Editing a nanobody against holo-[acyl-carrier-protein] synthase

The target is bacterial holo-[acyl-carrier-protein] synthase.

Target sequence: MLYTGTDIIEIRRIKAAEARWGEHFLNRIFTPAELSLCKDRFPSLAARFAAKEAVIKVLSLPKNQSYTEIETLNLPEGQPSVNLYGQARDKANILGIKHLSISLSHCREYAIAMVVAQD

Starting nanobody sequence: ELQLVESGGGLVQAGGSLTVSCAASGRISSANIVGWSRQAPGKERELVAGINFNGGTYYADSVKGRFTISRDNAKNTLYLQMNSLKPEDTAMYYCAADDLSRLRSRDDEDEIYWGQGTQVTVSG

Backbone model:
């Protein structure tokens, strides 16, 4: 069975939250590895936020799901890859998810993520 | 709608301590990012301290080691304990909450909830 999730976000919303809350916001949402990978590139950060939301939809995770348990980094070949930790990982195991694939894109104003899960 | 009311401000001598509190009309949840900001006369508002639902904290360098943020979920109240106060800590202190759900694709304008502030004056 294939399960899909997608999310789109305005990049400016991520930028505004960072401007208002700084590291308090960034550390609430992103792992240290994600921050090291993306640095201050807001389109990249916004795409990874969209990825967390798309995974939450795919796995039917609760609204209070910790964002740092859903991490999007790059494979050596450059493709995005999702790591799950804690309750997000446990839910995927309960659902029997064997494969989780992700694609990211952005334009000037928006970032999007698409997630496909397979049991 | 979330409403925030600060209290506990006042006049204190340098080196002294003061606790300010923020009572929320609605529940502060994991969907919120919350903290304390301050604004001194003639200066821009600055984030002083923050706390997330899991208890993780943030402090500005200017207050680190002297200020402690905490919350009481049962009372729906946020606290800022201020020790070793200095004259440069004199400011209006604001409680703030941001709704992380506003990051999703929506028509809503950015909404941040601010209190009216409580004055802290450090003399001497």
């Amino acid at each position: 069975m294939l399960y899909t999730g997608t999310d789109i976000i305005e990049i400016r919303r991520i930028k505004a939250a960072e401007a208002r809350w700084g590291e308090h916001f960034l550390n609430r949402i992103f792992t240290p590895a994600e921050l090291s990978l993306c640095k201050d590139r807001f389109p990249s950060l916004a795409a990874r936020f969209a990825a967390k939301e798309a995974v939450i939809k795919v796995l039917s995770l609760p609204k209070n799901q910790s964002y740092t348990e859903i991490e999007t980094l790059n494979l050596p070949e450059g493709q995005p890859s999702v790591n799950l930790y804690g309750q997000a990982r446990d839910k995927a195991n309960i659902l029997g998810i064997k494969h989780l694939s992700i694609s990211l894109s952005h334009c000037r104003e928006y970032a999007i993520a698409m997630v496909v899960a397979q049991d | 709608e979330l409403q925030l009311v600060e209290s506990g401000g006042g006049l204190v001598q340098a080196g002294g301590s003061l606790t300010v509190s923020c009572a929320a009309s609605g529940r502060i949840s994991s969907a919120n990012i919350v903290g304390w900001s301050r604004q001194a006369p003639g200066k821009e508002r600055e984030l002083v301290a923050g706390i997330n639902f899991n208890g993780g904290t943030y402090y500005a360098d200017s207050v680190k080691g002297r200020f402690t943020i905490s919350r009481d979920n049962a009372k729906n109240t946020l606290y800022l304990q201020m020790n070793s106060l200095k004259p440069e800590d004199t400011a209006m202190y604001y409680c703030a909450a941001d709704d992380l759900s506003r990051l999703r694709s929506r028509d809503d304008e950015d909404e941040i909830y601010w209190g009216q502030g409580t004055q802290v004056t450090v003399s001497g």

All structures and binding outcomes here are computer predictions, not measurements.

Problem: The nanobody's Gly35, in its CDR1 loop, just brushes the target's Trp21. What happens on changing glycine 35 to tyrosine?

Solution: The variant comes out far behind in the prediction, so the starting design remains the template, the best design so far. No reliable binding arrangement emerges. Glycine has no side chain, and there is probably little room here for an aromatic ring.

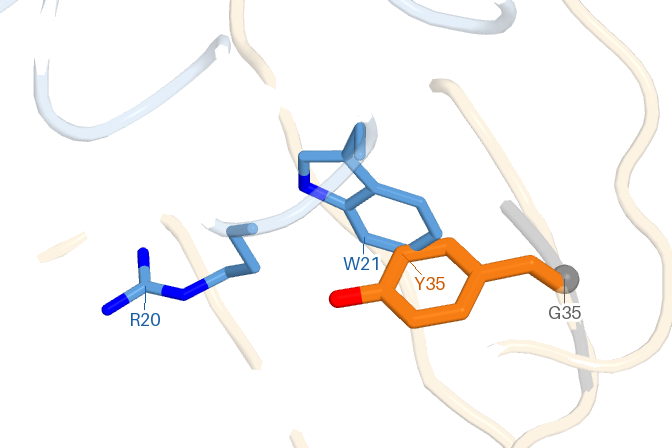
Glycine 35 to tyrosine is overlaid on the template's pose near target Arg20 and Trp21, with the old residue gray, the new one orange and the target blue. Only one of the repeated predictions is pictured each time, with dashes for its possible hydrogen bonds; a bond that most other predictions lack is treated as absent in the text.

Problem: The binder's Ile33 rests against target Trp21, His24 and Phe25, and its Ala96 also meets Trp21. How does isoleucine 33 to valine fare alongside alanine 96 to isoleucine?

Solution: The pair is predicted to be very harmful, and the nanobody's placement becomes uncertain. Valine may leave a gap among the target's rings, or the larger residue at 96 may crowd them.

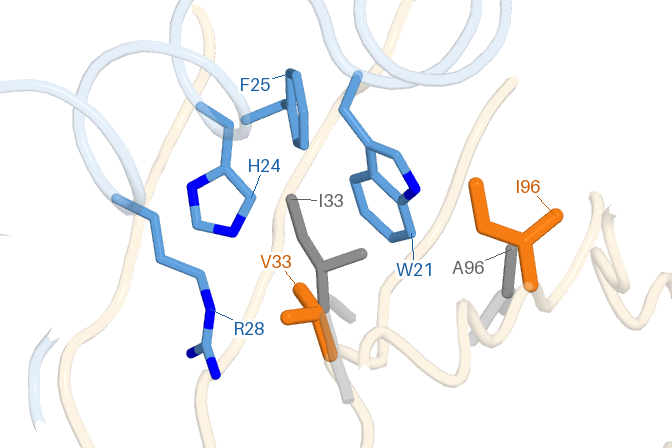
Isoleucine 33 to valine and alanine 96 to isoleucine appear with target Trp21, His24 and Phe25.

Problem: Ser29 in CDR1 has no lasting contact with the target. Does serine 29 to aspartate matter?

Solution: The edit is predicted to be harmless, but brings no gain and is not kept. Aspartate finds no steady partner either, which likely explains why the added charge makes little difference.

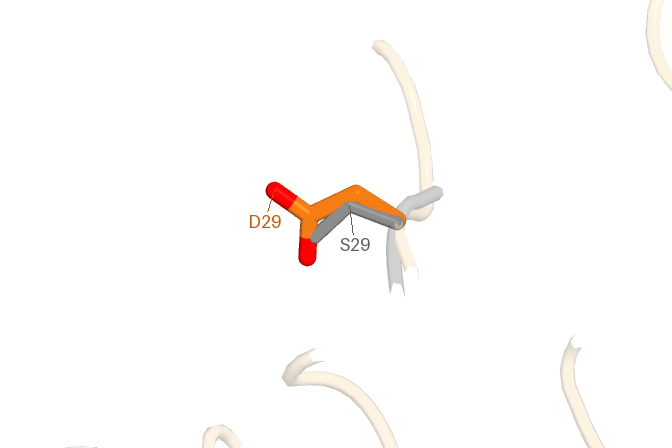
Serine 29 to aspartate is shown with no target residue close enough to draw.

Problem: Ile51 in CDR2 forms a backbone hydrogen bond with target His24, while Arg106 in CDR3 grazes target Arg13. What about isoleucine 51 to glutamine with arginine 106 to glutamine?

Solution: This variant falls far behind in the prediction, with no dependable pose. Glutamine can make the same backbone bond, so the contacts do not readily explain the loss.

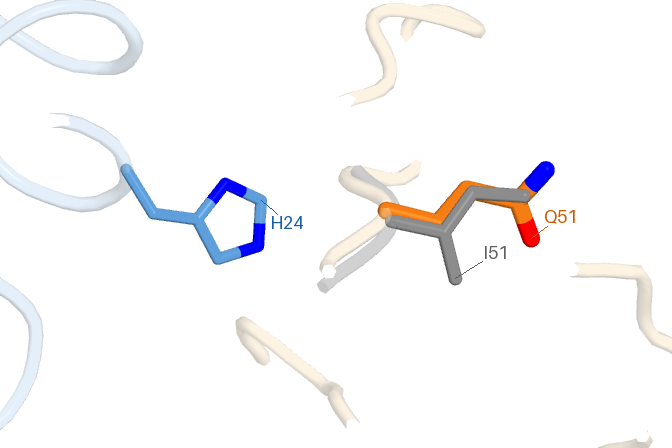
Isoleucine 51 to glutamine is shown beside target His24.

Problem: Leu100 in CDR3 lies against the target's Phe25 and Arg28. What does leucine 100 to valine do?

Solution: It is predicted to be harmful, and the binding geometry is left in doubt. Valine is also hydrophobic, but it is shorter and branches nearer the backbone, so it may not reach the surface that leucine covers.

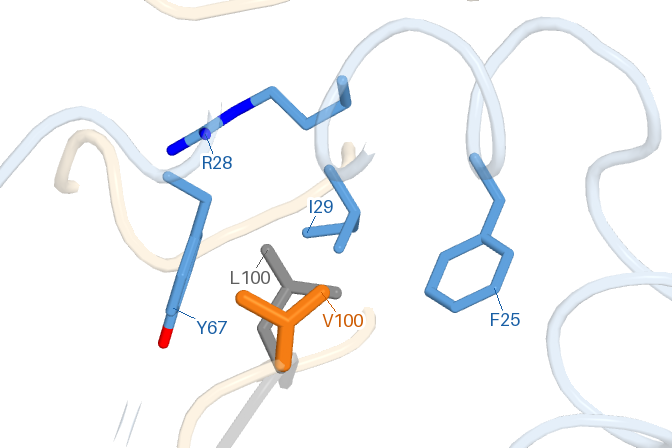
Leucine 100 to valine appears among target Phe25, Arg28, Ile29 and Tyr67.

Problem: The binder's Asp98 leans on target Trp21 and hydrogen bonds to it, while Gly35 lightly touches the same residue. What follows from glycine 35 to glutamine plus aspartate 98 to isoleucine?

Solution: The prediction puts the pair far behind the template and offers no trustworthy complex. Isoleucine's side chain cannot hydrogen bond, and glutamine adds bulk at 35 as tyrosine did. Either could be responsible.

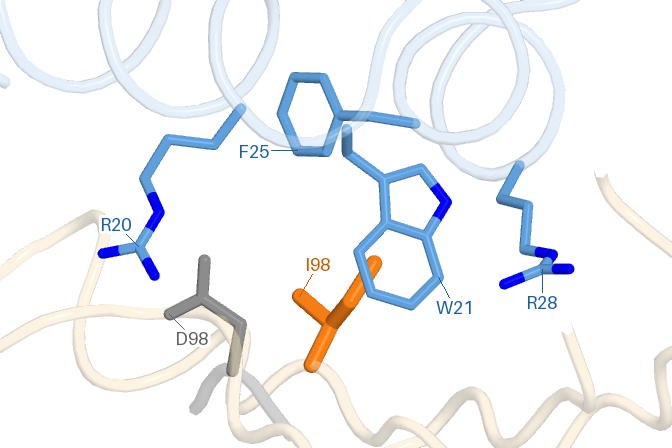
Aspartate 98 to isoleucine is drawn with target Arg20, Trp21, Phe25 and Arg28.

Problem: In CDR3, Asp108 has a backbone hydrogen bond to target Arg13, and Ile112 sits against target Arg20 and Trp21. How do aspartate 108 to threonine and isoleucine 112 to leucine fare?

Solution: They come out about level in the prediction, and the template stays. Thr108 only skims Arg13, and Leu112 keeps its packing with Arg20 alone. The contacts that fade appear dispensable, at least in this combination.

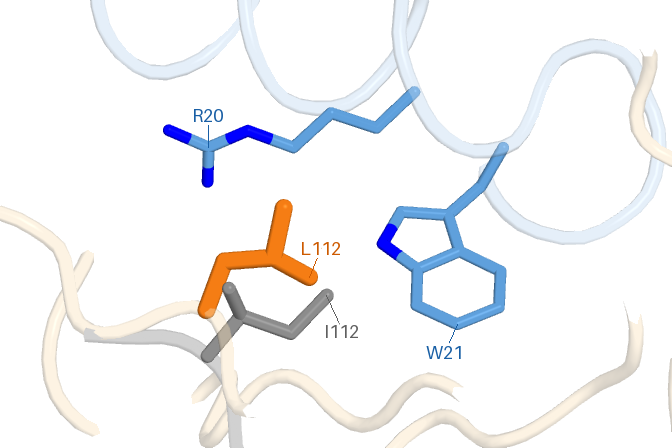
Isoleucine 112 to leucine appears beside target Arg20 and Trp21.

Problem: The binder's Ile33 touches target Trp21, His24 and Phe25, and its neighbor Val34 makes a backbone hydrogen bond to His24. What comes of isoleucine 33 to leucine with valine 34 to proline?

Solution: Together they are predicted to be very harmful, leaving no clear docking position. Proline lacks a backbone amide hydrogen and restricts the chain's shape, so it could disrupt that bond. Leucine's different branching may also fit the rings poorly.

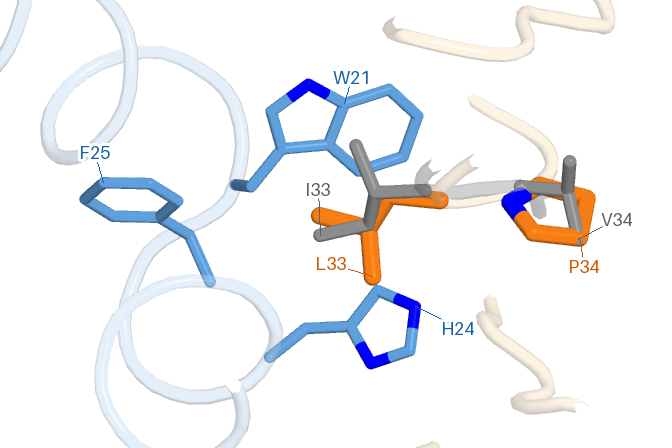
Isoleucine 33 to leucine and valine 34 to proline are shown with target Trp21, His24 and Phe25.

Problem: Unlike Ile33, with its three aromatic partners, the binder's Ser105 has no stable target contact. What if isoleucine 33 to valine is paired with serine 105 to threonine?

Solution: The variant lands far behind in the prediction and cannot be placed with confidence. Both variants carrying Val33 fare badly, which suggests that isoleucine's extra carbon matters, though neither tests that edit alone.

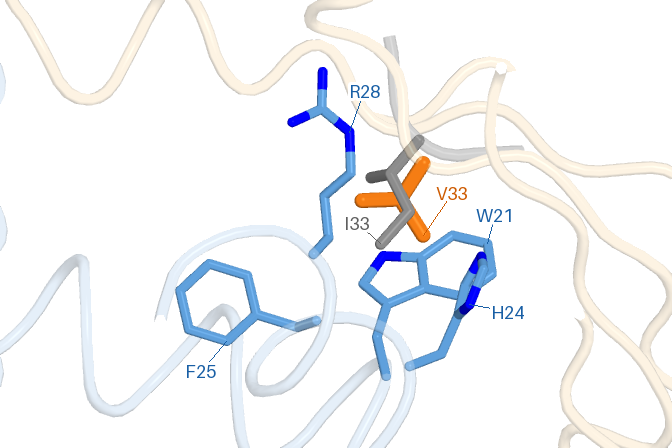
Isoleucine 33 to valine is drawn near target Trp21, His24, Phe25 and Arg28.

Problem: The binder's Leu100 presents a nonpolar side chain to target Phe25 and Arg28. How does leucine 100 to glutamine compare?

Solution: The edit is predicted to be very harmful, with no convincing pose. Glutamine has the length that valine lacks, but its amide is costly to bury without hydrogen bond partners. This spot seems to need hydrophobic character as well as reach.

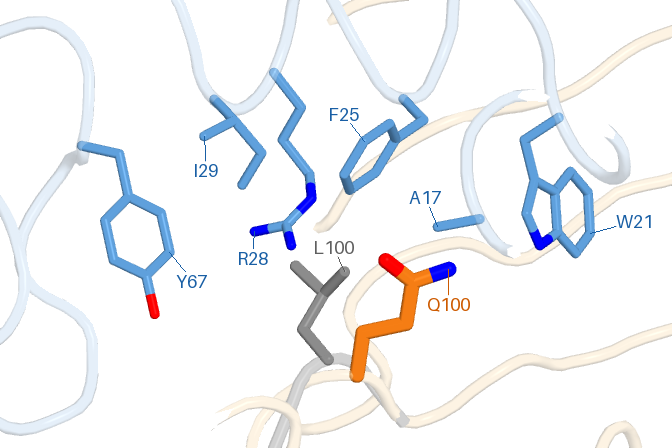
Leucine 100 to glutamine appears with target residues including Phe25, Arg28, Ile29 and Tyr67.

Problem: The binder's Val34 has its backbone bond to target His24, and Ile112 contacts target Arg20 and Trp21. What is the effect of valine 34 to tryptophan plus isoleucine 112 to tryptophan?

Solution: This pair trails far behind in the prediction, and its contacts cannot be read reliably. Tryptophan's broad, rigid ring system plausibly overfills one or both sites.

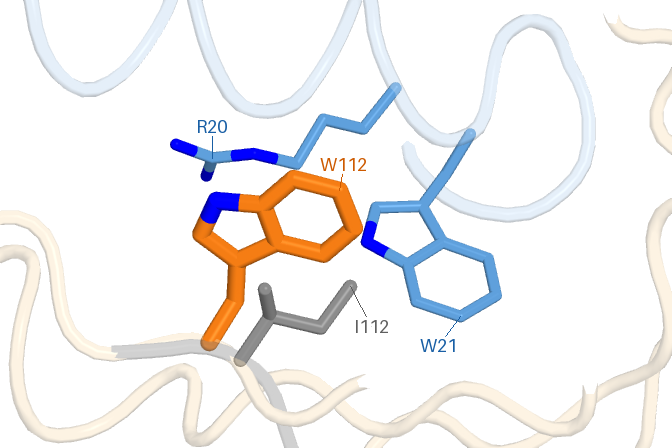
Isoleucine 112 to tryptophan is shown next to target Arg20 and Trp21.

Problem: Leu103 in CDR3 nestles among target Arg13, Ile14, Phe25 and Phe49, while Ile33 meets target Trp21, His24 and Phe25. What about isoleucine 33 to methionine with leucine 103 to tryptophan?

Solution: The combination is predicted to be very harmful, and no well-defined complex results. Tryptophan may be too large for leucine's niche, and flexible methionine may pack less snugly than isoleucine.

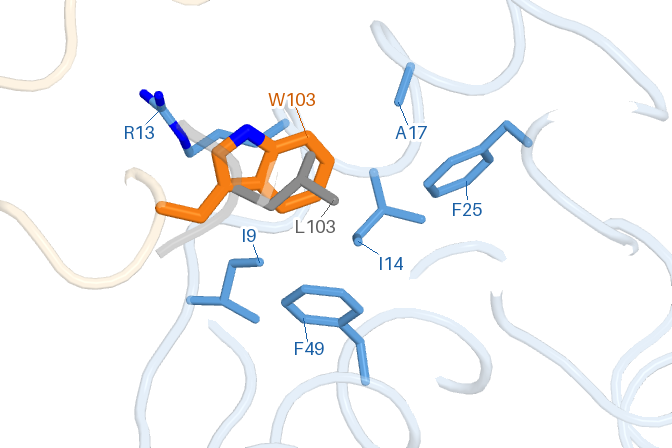
Leucine 103 to tryptophan appears with target residues including Arg13, Ile14, Phe25 and Phe49.

Problem: In CDR3, Ala97 grazes target Trp21, and Arg104 packs against target Glu53 and forms a salt bridge with it. What do alanine 97 to lysine and arginine 104 to asparagine do?

Solution: They are predicted to be harmless overall, and the template is unchanged. Lys97 still only grazes Trp21. Asn104 hydrogen bonds to target Asp7 and rests on target Ile9, while the binder's Asp110 loses its salt bridge to target Arg13. The new contacts on the target's strand may offset the lost charge pairs.

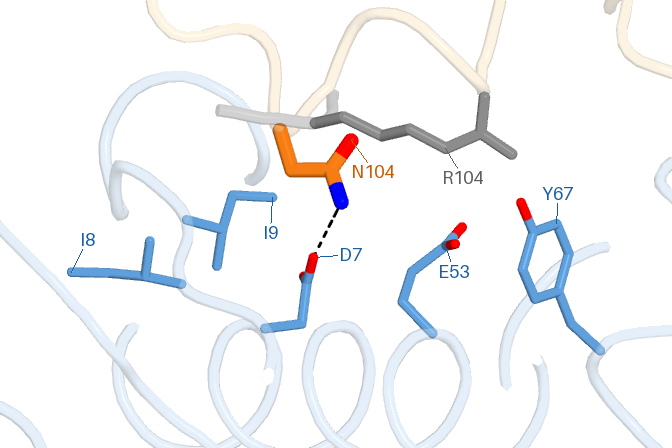
Arginine 104 to asparagine is drawn with target residues including Asp7, Ile9 and Glu53.

Problem: Tyr58 in CDR2 lies against target Glu23 and His24, and Leu103 against target Arg13, Ile14, Phe25 and Phe49. How does tyrosine 58 to phenylalanine fare with leucine 103 to tyrosine?

Solution: The variant comes out behind in the prediction, with an uncertain pose. A second setback with a ring at 103 hints that leucine suits the site better, although the hydroxyl lost at 58 could also contribute.

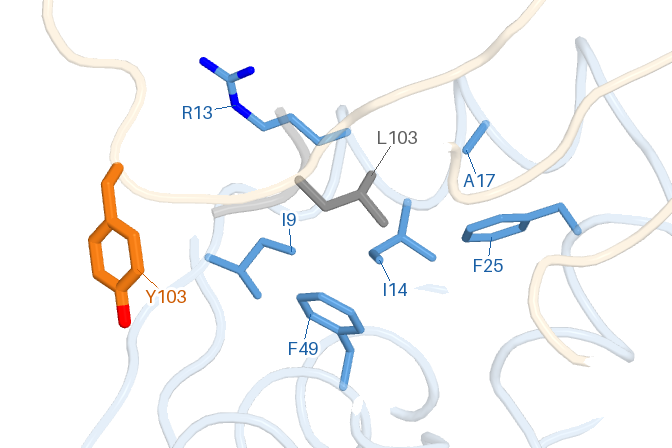
Leucine 103 to tyrosine is overlaid on the template's pose near target Arg13, Ile14, Phe25 and Phe49.

Problem: The binder's Val34 shares a backbone bond with target His24, and Asp98 both touches and hydrogen bonds to target Trp21. What happens with valine 34 to methionine and aspartate 98 to glutamate?

Solution: The pair comes out ahead in the prediction and becomes the template. Met34 keeps the backbone bond, while Glu98 keeps both Trp21 contacts and adds a salt bridge to target Arg20. Target Arg28 gains packing from the binder's Asn32 but loses Leu100's packing and its backbone bond with Ser30. Glutamate's extra carbon plausibly brings the charge within reach of Arg20, though Met34 may share the credit.

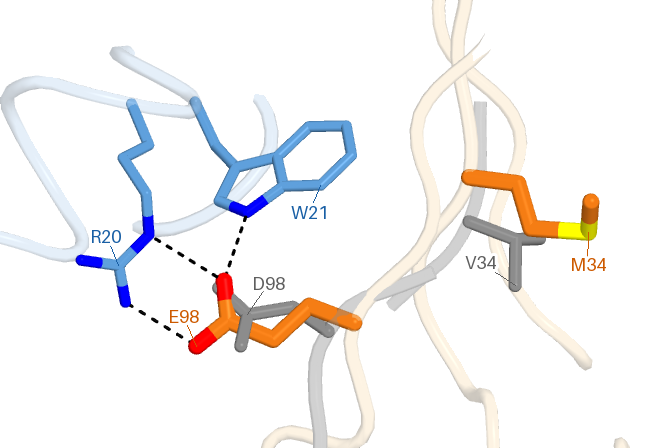
Aspartate 98 to glutamate and valine 34 to methionine appear with target Arg20 and Trp21.

Problem: In this template, the binder's Asn32 leans on target Arg28, and Leu100 on target Phe25. What comes of asparagine 32 to leucine with leucine 100 to phenylalanine?

Solution: The edits are predicted to be harmful and are dropped. Leu32 and Ser30 both form backbone hydrogen bonds with Arg28, and Phe100 spreads across target Ala17, Trp21 and Phe25. These contacts do not explain the decline, a reminder that touching more of the target need not mean fitting it better.

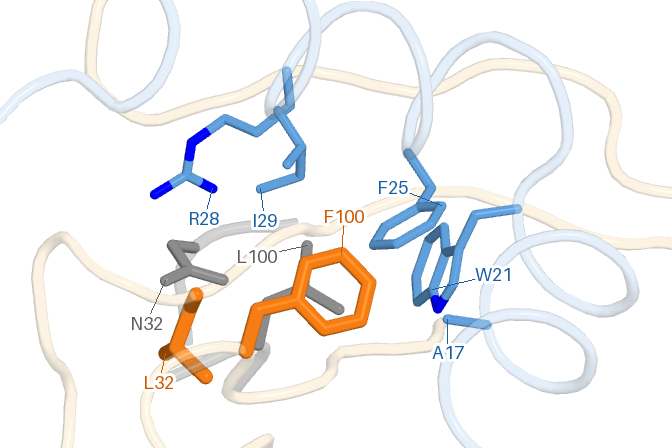
Leucine 100 to phenylalanine and asparagine 32 to leucine are shown near target Ala17, Trp21, Phe25 and Arg28.

Problem: The binder's Ser29 still lacks a steady partner, and Arg104 retains its packing and salt bridge with target Glu53. How do serine 29 to aspartate and arginine 104 to serine fare together?

Solution: They are predicted to be helpful, and both enter the template. Asp29 makes no lasting contact, while Ser104 settles against target Ile9. Backbone hydrogen bonds form from the binder's Ser30 to target Arg28 and from Leu103 to target Arg13, and Leu100 reaches target Ile29. The binder's Asn32 and Ile112 stop packing against Arg28 and Trp21, respectively. Since Asp29 alone made little difference in the starting design, Ser104 is the likelier cause, perhaps because a small side chain lets CDR3 sit more comfortably.

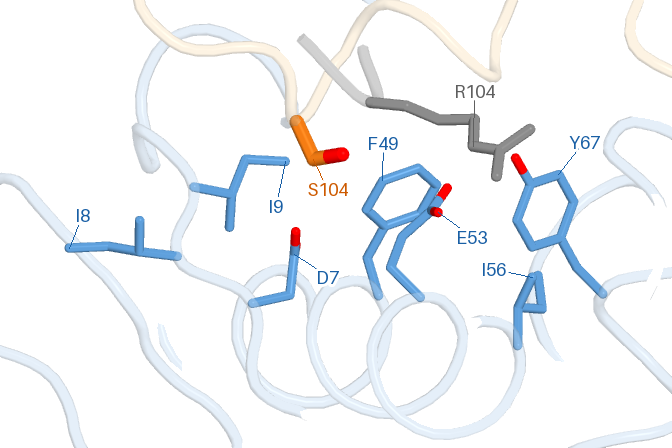
Arginine 104 to serine appears with target residues including Asp7, Ile9, Phe49 and Glu53.

Problem: Glu111 in CDR3 has no persistent contact with the target. What does glutamate 111 to serine do?

Solution: This variant moves ahead in the prediction and becomes the template. Ser111 only brushes target Arg20, but Leu100 now reaches target Tyr67, and Ser104 hydrogen bonds to target Asp7. The binder loses the backbone bonds from Met34 to target His24 and Leu103 to target Arg13, along with Asn52's packing on target Arg28. The benefit looks indirect, possibly from easing repulsion in an acidic stretch of CDR3 and letting the loop adjust.

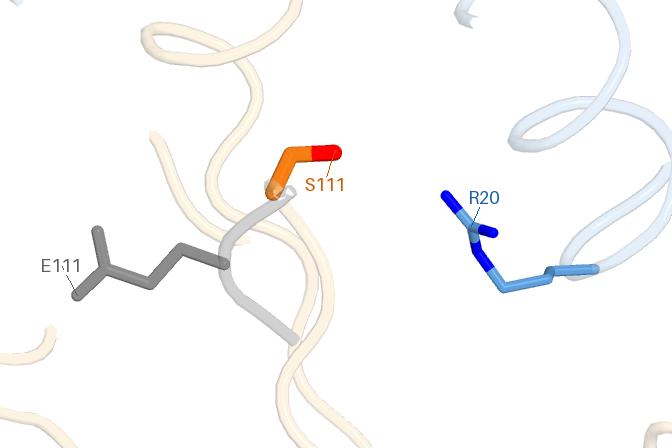
Glutamate 111 to serine is shown beside target Arg20.

This last template is the best design overall, far ahead of the start in the prediction and with a confidently modelled interface. It carries serine 29 to aspartate, valine 34 to methionine, aspartate 98 to glutamate, arginine 104 to serine and glutamate 111 to serine.

Final sequence: ELQLVESGGGLVQAGGSLTVSCAASGRIDSANIMGWSRQAPGKERELVAGINFNGGTYYADSVKGRFTISRDNAKNTLYLQMNSLKPEDTAMYYCAAEDLSRLSSRDDEDSIYWGQGTQVTVSG

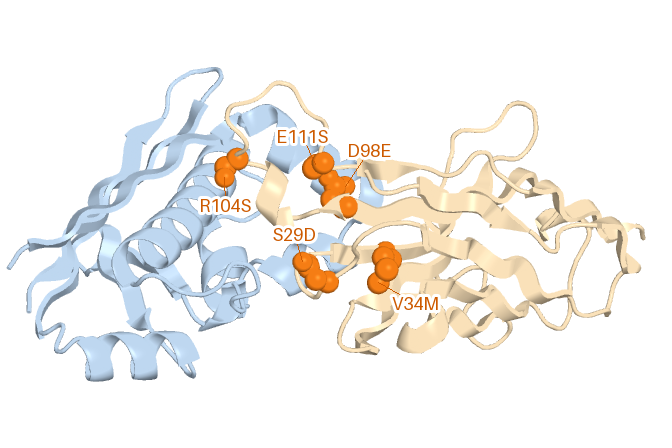
The final complex shows the target in pale blue and the nanobody in pale orange, with side chains that differ from the start as orange spheres.

For this target, the predictions favor medium-sized aliphatic side chains against the aromatic residues of its helices. The binder's Ile33 covers Trp21, His24 and Phe25, its Leu100 meets Phe25, Arg28, Ile29 and Tyr67, and its Leu103 lies on Phe25 and Phe49. Every variant that alters one of these three falls behind, though only position 100 is tested alone.

Around that core, the predictions favor a design with glutamate at 98, long enough to engage target Arg20 and Trp21, a small polar residue at 104 facing target Asp7 and Ile9, and serine over glutamate at 111. Isoleucine or leucine at 112 can cover Arg20, and backbone hydrogen bonds tie the loops to target Arg13, His24 and Arg28.

The clearest things to avoid are a bulky residue at binder position 35 and a shorter or polar one at 100. Paired edits also cast doubt on aromatic rings at 100, 103 and 112, and on proline or tryptophan at 34. The salt bridge to target Glu53 can go, as predicted binding seems to depend more on a well-fitted hydrophobic core.